Designing a nanobody against a Phytomonas nicotinamidase

The target is a nicotinamidase, an enzyme that converts nicotinamide to nicotinic acid, from an unclassified Phytomonas. The sequence used may be one domain of the protein.

Target: METINPKTDALLVVDVQNDFALPTGALYVPHSEALIPKINQLLSQHTFRICVGTQDWHPNNHSSFKTYGGPWPVHCIRGTHGAALHADLNEAYLQAIIRKGTLAELESYSAFFDTNGGATGLEGLLCSLGVRRVVVCGIALDYCVFETVKSAVSCGFEVLVLEDLCQALSDESGGKAMEEMRAAGVKVLLSSELCSPKKDDKGQFNV

Starting nanobody: QVQLQESGGGLVQPGGSLRLSCAASGTIFSESDMGWYRQAPGKERELVASIFPVGYTLYAESVEGRFTISRDNVKNTLYLQMNSLKPEDTAMYYCRDFDTNSWGQGTQVTVSS

Modelled complex:
């Protein structure tokens, strides 16, 4: 069991967006819609210092798109339905949104940095709030989650990944992503292995 | 400086096979997103296949089931195994490192009887 510290633990909910989580989405990740009730349950059961959602937020000429020479179909165009967070994700629990991949010539699979090392501001936000550990869930385990986790480790955060609250693009690459995260010192857990700290007689967490 | 050098192109009959190689230097190859592109005369360069560090692969519809992208992180080499070649596969084939936006010089594949 891992005890959540409501003063120093953050939750990152990665890219739970319509283009990834709806069967009609431009880059649908199969079975990812089943994560949403579980993520909402997680958000309701625990108190984090901050819960952050992330979004791919591309201009319409983004270099990652096939029409501009990249590997992906057009997806997550900023300000469109495809880029919006899935309507069933309970945004009332998210205190901040970090948007990434906003420059046409740069990809940002990591919620922390683009491919040229340019910061999204997420590290600064978390550090300014005294966050020391990040708990990560979302889409896709073998891509944006993986790169976000790697960045979090490199920034000096302790990292937990909730295996049952991530969805991979494929079983093989998802398995390899998990192996690499564990090798980097990341704890890979089920959400059922989290617990809340004990409260005192006035309902305040004992931290 | 990143350098990418393709090899393995040539003339082959329809239905034949070729294996392309791309030797990489000046990059952390094991951490790079890599891909193969092709450009036929008078056409735009198109993505053929891509492979990411944890092994996820993507293929153009026109080559799926016939081509296999792979990587050897010990030798810092990207491969494209091309089977059941067709005349429409005739093109200059290029290796790309997505992380550095680096390209090789290309290797010619010609499929004709």
């Amino acid at each position: 069991m891992e005890t959540i510290n409501p003063k120093t633990d953050a939750l990152l909910v990665v890219d739970v967006q319509n283009d990834f989580a709806l069967p009609t989405g431009a880059l649908y990740v199969p079975h990812s819609e089943a994560l949403i009730p579980k993520i909402n349950q997680l958000l309701s059961q625990h108190t984090f210092r901050i819960c952050v959602g992330t979004q791919d937020w591309h201009p319409n000429n983004h270099s990652s798109f096939k029409t501009y020479g990249g590997p992906w179909p057009v997806h997550c165009i900023r300000g469109t339905h495809g880029a919006a967070l899935h309507a069933d994700l309970n945004e009332a629990y998210l205190q901040a949104i970090i948007r990434k991949g906003t420059l046409a010539e740069l990809e940002s699979y990591s919620a922390f940095f683009d491919t040229n090392g340019g910061a999204t501001g997420l590290e600064g936000l978390l550090c300014s709030l005294g966050v020391r550990r990040v708990v990560v869930c979302g889409i896709a385990l073998d891509y944006c989650v993986f790169e976000t986790v790697k960045s979090a480790v490199s920034c000096g955060f302790e990292v937990l990944v909730l295996e049952d609250l991530c969805q991979a693009l494929s079983d093989e690459s998802g398995g390899k992503a998990m192996e690499e995260m564990r090798a980097a010192g990341v704890k890979v857990l089920l959400s059922s292995e989290l617990c809340s700290p004990k409260k005192d007689d006035k309902g305040q967490f004992n931290v | 400086q990143v350098q990418l050098q393709e090899s393995g192109g040539g003339l082959v009959q329809p239905g034949g096979s070729l294996r392309l190689s791309c030797a990489a230097s000046g990059t952390i190859f094991s951490e790079s997103d890599m891909g193969w592109y092709r450009q036929a005369p008078g056409k735009e360069r198109e993505l053929v296949a891509s492979i990411f560090p944890v092994g996820y692969t993507l293929y153009a519809e026109s080559v799926e089931g016939r081509f296999t992208i792979s990587r050897d992180n010990v030798k810092n080499t990207l491969y494209l195994q091309m089977n059941s070649l067709k005349p429409e596969d005739t093109a200059m084939y290029y290796c790309r490192d997505f992380d550095t936006n680096s390209w090789g010089q290309g290797t010619q594949v010609t499929v004709s009887s």

The site combines loops with neighboring helices. The binder's framework and CDR3 meet the target's Gly69 and Pro71, while CDR2 stretches from the target's Trp72 across Tyr143 and Leu169 toward helical Phe146 and Ala177. Numbering is sequential along each chain, not by an antibody scheme, and edits are always to the binder. All structures and outcomes here are a model's predictions, plausible but untested by experiment.

1. The predicted effect of Phe52Leu/Tyr56Trp on binding, judged against the starting design, is a large reduction. In CDR2, Phe52 originally rests on the target's Trp72 and Tyr143, and Tyr56 on its Trp72, Leu169 and Ser170. The mutant has no reliable docked structure. One ring is removed and another enlarged, so neither edit can be blamed alone.

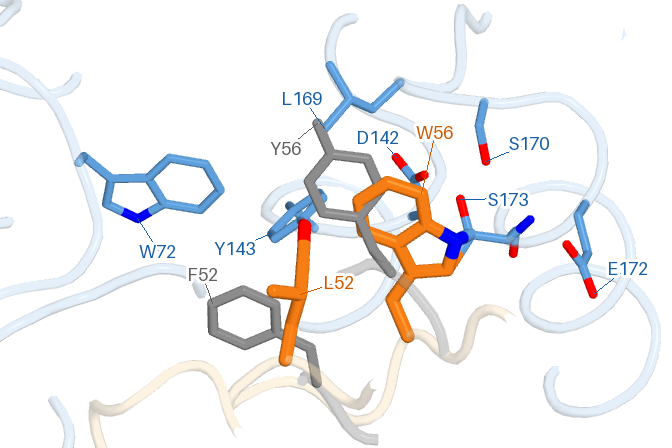
Phe52Leu/Tyr56Trp near the target's Trp72, Tyr143 and Leu169, with old side chains gray, new ones orange and target residues blue. Throughout, dashed lines are the polar contacts of just the one model drawn; the text counts only contacts that most of the models share.

2. The Asp33Leu form of the binder is predicted to grip the target less tightly. Asp33, in CDR1, only grazes the target's Tyr109 and Tyr143, yet with leucine the model cannot place the binder confidently. Such light contacts do not explain the loss.

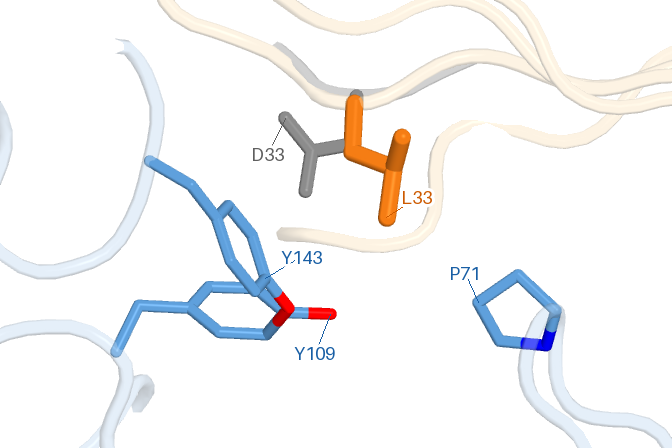
Asp33Leu with the target's Pro71, Tyr109 and Tyr143.

3. With Phe98Leu/Asp99Asn, modelled binding improves. In CDR3, Leu98 keeps the nonpolar contact that phenylalanine makes with the target's Pro71, and neutral Asn99 brushes Thr115, where aspartate has no steady partner. Elsewhere, the binder's Asp33 settles against the target's Tyr143, and Val54 against Ser173. The credit cannot be divided, and both edits enter the running best.

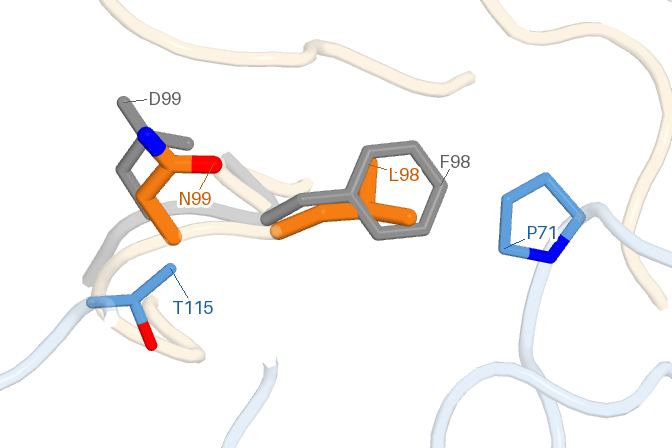
Phe98Leu/Asp99Asn with the target's Pro71 and Thr115.

4. Val54Ile, when placed in the running best, shifts predicted binding unfavorably. Val54, in CDR2, lies against the target's Asp142, Phe146, Ser173, Lys176 and Ala177. Isoleucine reaches Glu180 but gives up Ser173, and the binder's Asp33 loses its packing on Tyr143. Room may be limited here, so that an extra carbon nudges the binder out of place.

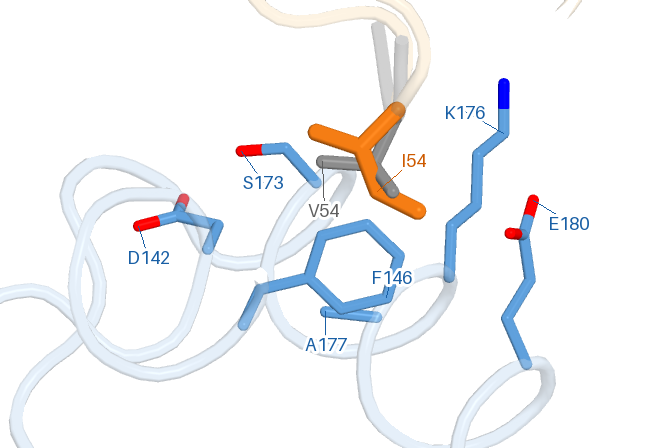
Val54Ile with the target's Phe146, Ser173, Ala177 and Glu180.

5. For the binder carrying Gly55Ala/Tyr56Met, computed association is strongly disfavored relative to the running best. Beforehand, Gly55 just skims the target's Ser173, and Tyr56 lies on Leu169 and Ser170. Afterward, no dependable placement emerges. Alanine may restrict the CDR2 backbone and methionine lacks a flat ring, but either could be responsible.

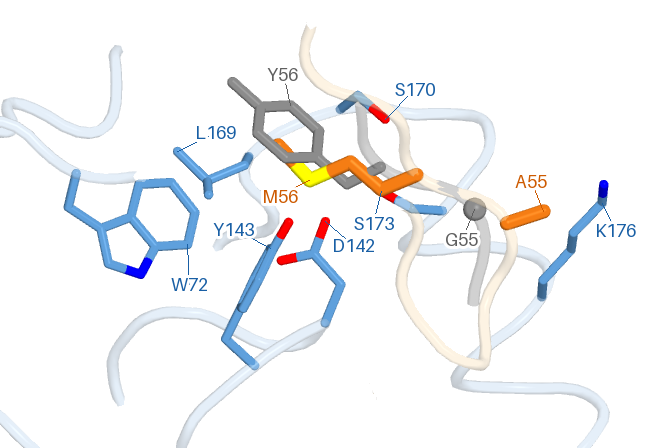
Gly55Ala/Tyr56Met with the target's Leu169, Ser170 and Ser173.

6. Here is the prediction for Tyr56Ile: binding is sharply down. Tyrosine's packing on the target's Leu169 and Ser170 gives way to an uncertain complex. This edit isolates position 56, and it suggests that a hydrophobic side chain is not sufficient there.

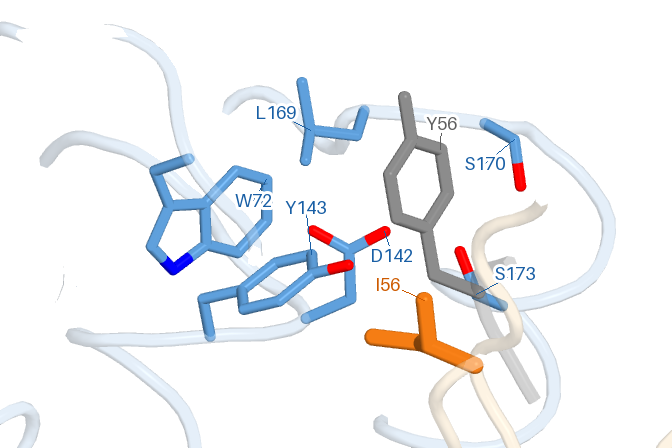
Tyr56Ile with the target's Trp72, Leu169 and Ser170.

7. The expected effect of Tyr56Lys on binding is a large reduction. Lysine is long, but it is flexible and charged, probably a poor substitute for a ring against the target's Leu169 and Ser170. Again the binder finds no convincing position.

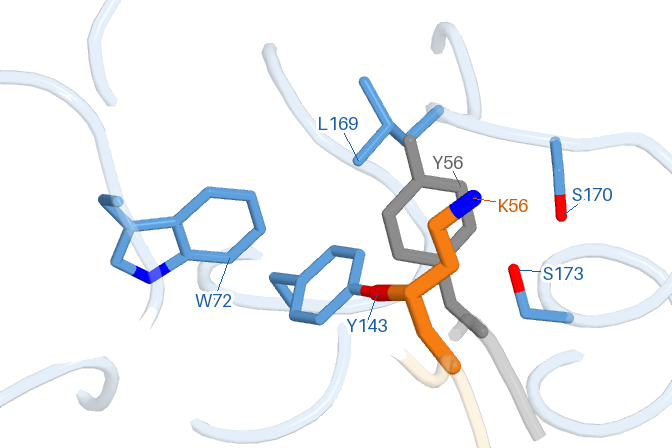
Tyr56Lys with the target's Tyr143, Leu169 and Ser170.

8. The Ser50Val/Val54Glu form is predicted to hold the target far less tightly. Ser50, in CDR2, has only glancing contact with the target's Pro71, while Val54 nestles among Asp142, Phe146 and Ala177. The mutant cannot be docked with confidence. A larger, negative side chain beside the target's Asp142 is a plausible cause, though Ser50Val may contribute.

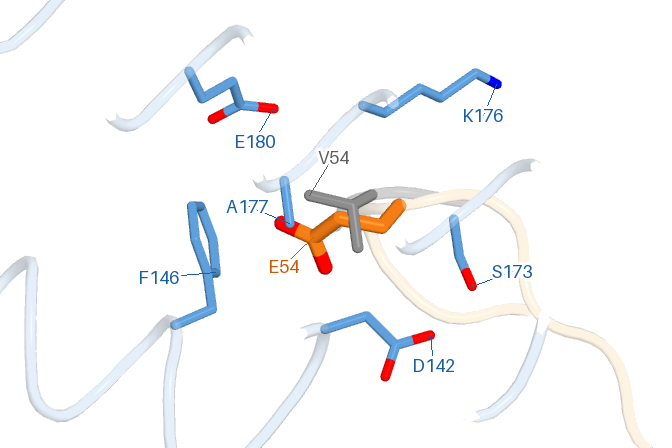
Val54Glu with the target's Asp142, Phe146, Lys176 and Glu180.

9. With Tyr56Pro/Leu58Asn, modelled binding suffers heavily. Tyr56 normally covers the target's Leu169 and Ser170, and Leu58, also in CDR2, covers Pro71 and Trp72. Proline constrains the backbone, and asparagine offers a polar group to a nonpolar patch. Either could account for the lack of a trustworthy complex.

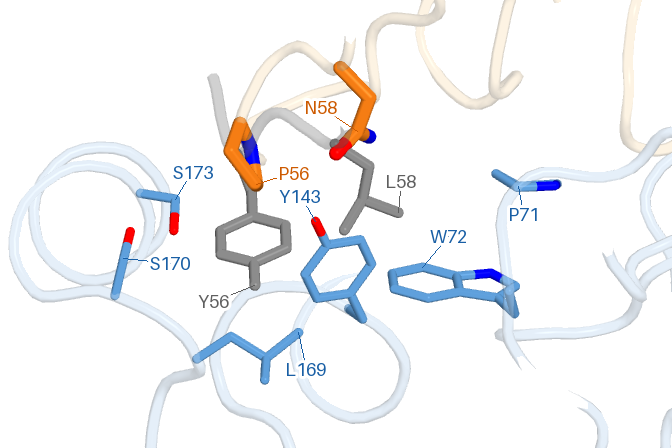
Tyr56Pro/Leu58Asn with the target's Pro71, Trp72 and Leu169.

10. Leu58Ile shifts predicted binding favorably and joins the running best. Isoleucine touches the same target residues, Pro71 and Trp72. The binder's framework Tyr37 stops packing on the target's Gly69. The contacts offer no clear reason for the gain, although branching nearer the backbone may fit these rings better.

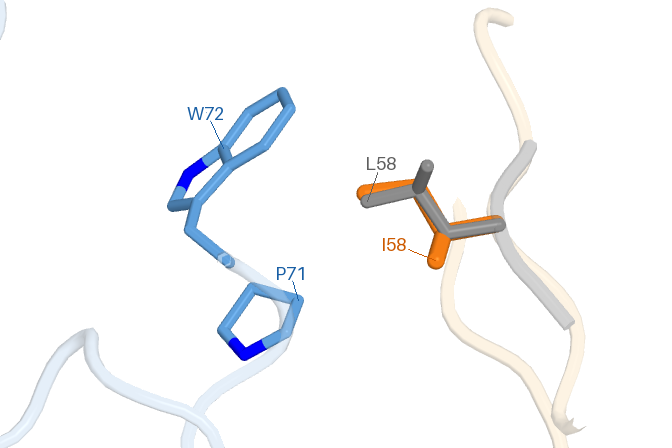
Leu58Ile with the target's Pro71 and Trp72.

11. For the binder carrying Tyr56Val, computed association is heavily disfavored. In the running best, Tyr56 spans the target's Trp72, Leu169 and Ser170, whereas the valine mutant has no well-defined bound position. As with isoleucine and lysine, the likely deficit is tyrosine's broad, flat surface.

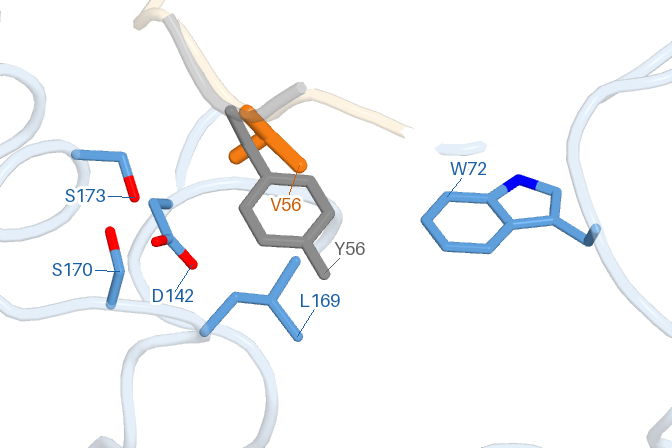
Tyr56Val with the target's Trp72, Leu169 and Ser170.

12. The call for Tyr56Gln/Ile58Val is that predicted binding is far down. Glutamine removes the ring from the target's Trp72, Leu169 and Ser170, and valine shortens the side chain over Pro71 and Trp72. Docking becomes unreliable. Since replacing Tyr56 can do this alone, we learn little about Val58.

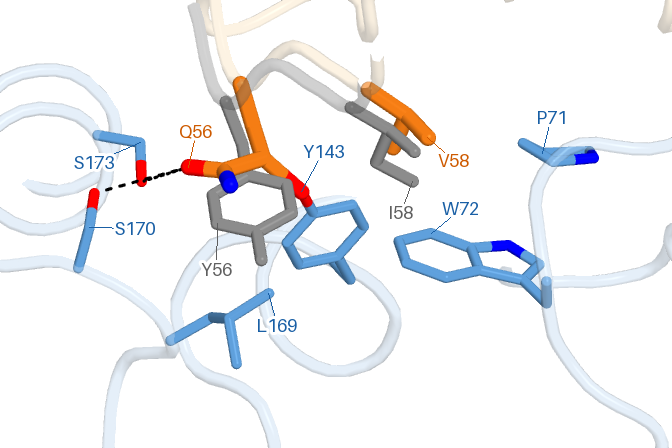
Tyr56Gln/Ile58Val with the target's Pro71, Trp72 and Leu169.

13. The modelled effect of Phe52Leu/Ile58Phe on binding is a large reduction. Phe52 reaches the target's Trp72, Tyr143 and Leu169, but Leu52 retains only Tyr143. Phe58 still meets Pro71 and Trp72, while the binder's Tyr56 loses Trp72. A new hydrogen bond from the binder's Asp33 to Tyr109 and restored packing of Tyr37 on Gly69 do not compensate. Thinner coverage of the target's Trp72 may be the cost, with either edit contributing.

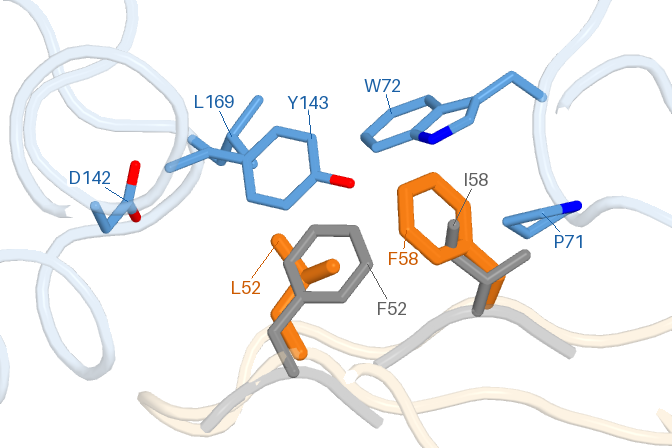
Phe52Leu/Ile58Phe with the target's Pro71, Trp72, Tyr143 and Leu169.

14. The Glu31Asp/Leu98Met form is expected to grip the target about as tightly as the running best. In CDR1, Glu31 scarcely reaches the target's Lys150, whereas Asp31 forms a salt bridge with it. Met98 takes over leucine's contact with Pro71. Exposed charge pairs often add little because water competes for them, though the edits could also offset each other. Neither is kept.

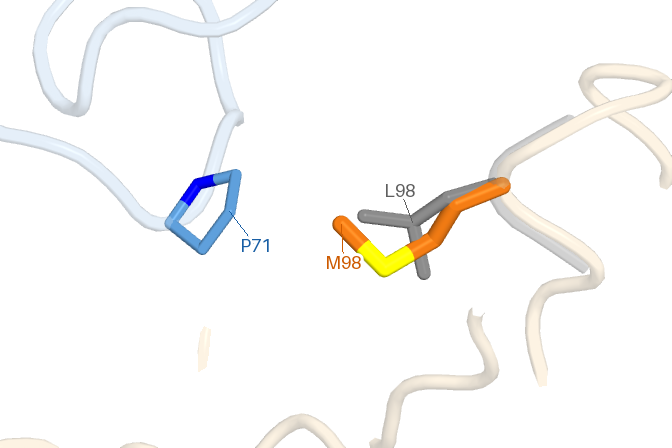
Leu98Met with the target's Pro71.

15. With Phe52Tyr, predicted binding improves. The ring stays on the target's Tyr143 but trades Trp72 and Leu169 for Tyr109 and Glu147, and the residue now hydrogen bonds to Glu147. The added hydroxyl is a natural donor for that carboxylate, which probably explains the gain. The binder's Asn99 loses contact with the target's Thr115. Tyr52 enters the running best.

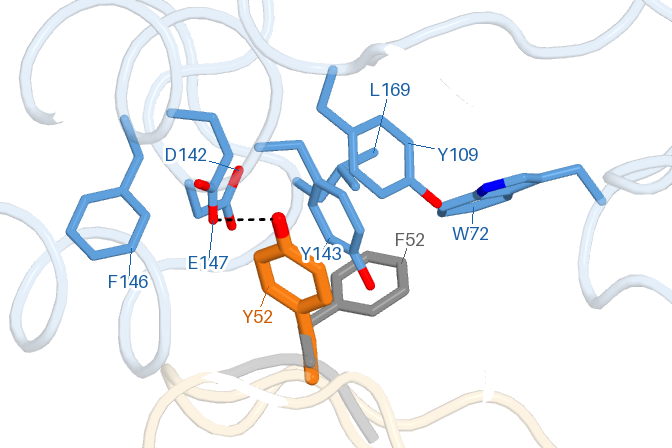
Phe52Tyr with the target's Tyr109, Tyr143 and Glu147.

16. Tyr52His/Val54Thr, when placed in the running best, shifts modelled binding favorably. His52 preserves tyrosine's packing and its bond to the target's Glu147, and adds a hydrogen bond to the backbone of Asp142. Thr54, about valine's size, also bonds to that backbone and stays against Asp142, Phe146 and Ala177, while releasing Ser173 and Lys176. The binder's Tyr56 picks up Ser173, and Asn99 regains Thr115. The new hydrogen bonds likely help, but the edits are not separated. Both are kept.

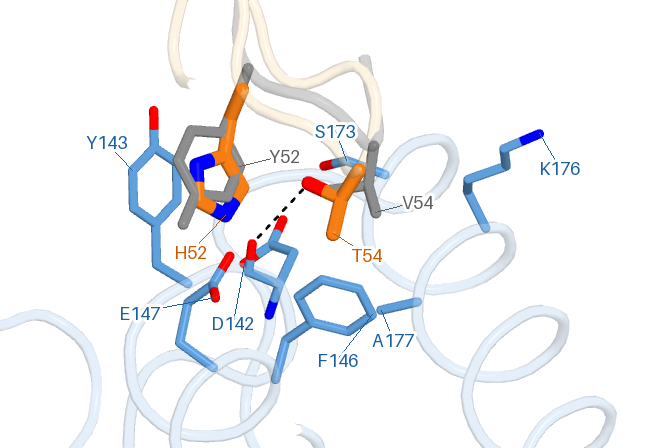
Tyr52His/Val54Thr with the target's Asp142, Tyr143, Phe146 and Glu147.

The overall best design carries Phe52His/Val54Thr/Leu58Ile/Phe98Leu/Asp99Asn. It is predicted to bind far better than the start, with a confidently modelled interface.

Final nanobody: QVQLQESGGGLVQPGGSLRLSCAASGTIFSESDMGWYRQAPGKERELVASIHPTGYTIYAESVEGRFTISRDNVKNTLYLQMNSLKPEDTAMYYCRDLNTNSWGQGTQVTVSS

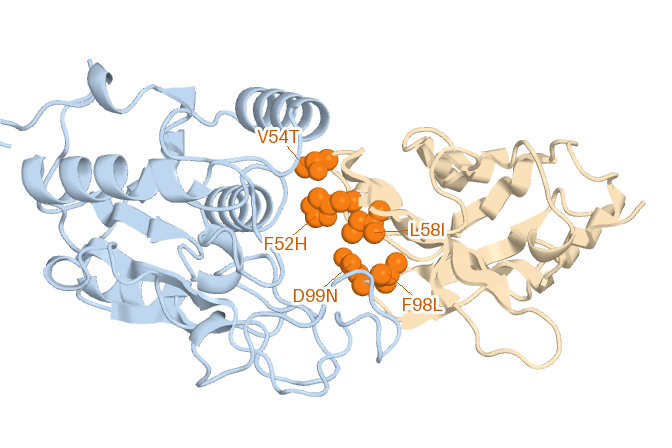
The whole final complex, with the target pale blue, the binder pale orange and side chains that differ from the start as orange spheres.

The predictions favor an interface centered on CDR2. Tyrosine at binder position 56 lies across the target's Trp72, Tyr143, Leu169, Ser170 and Ser173, and every mutant replacing it fares far worse. Position 52 favors a ring that can hydrogen bond to the target's Glu147. Position 54 favors a compact side chain, with threonine joining His52 in bonding to the target's Asp142 backbone.

Around the target's Pro71, the predictions favor nonpolar side chains of moderate size: the binder's Ile58, Leu98 and framework Leu47. The binder's Tyr37 and Arg96, never varied, hydrogen bond to the target's Gly69 backbone, and Asn99 rests on Thr115. The predictions argue against replacing Tyr56, enlarging residue 54 or putting leucine at 33, and less conclusively against leucine at 52, which appears only alongside other edits.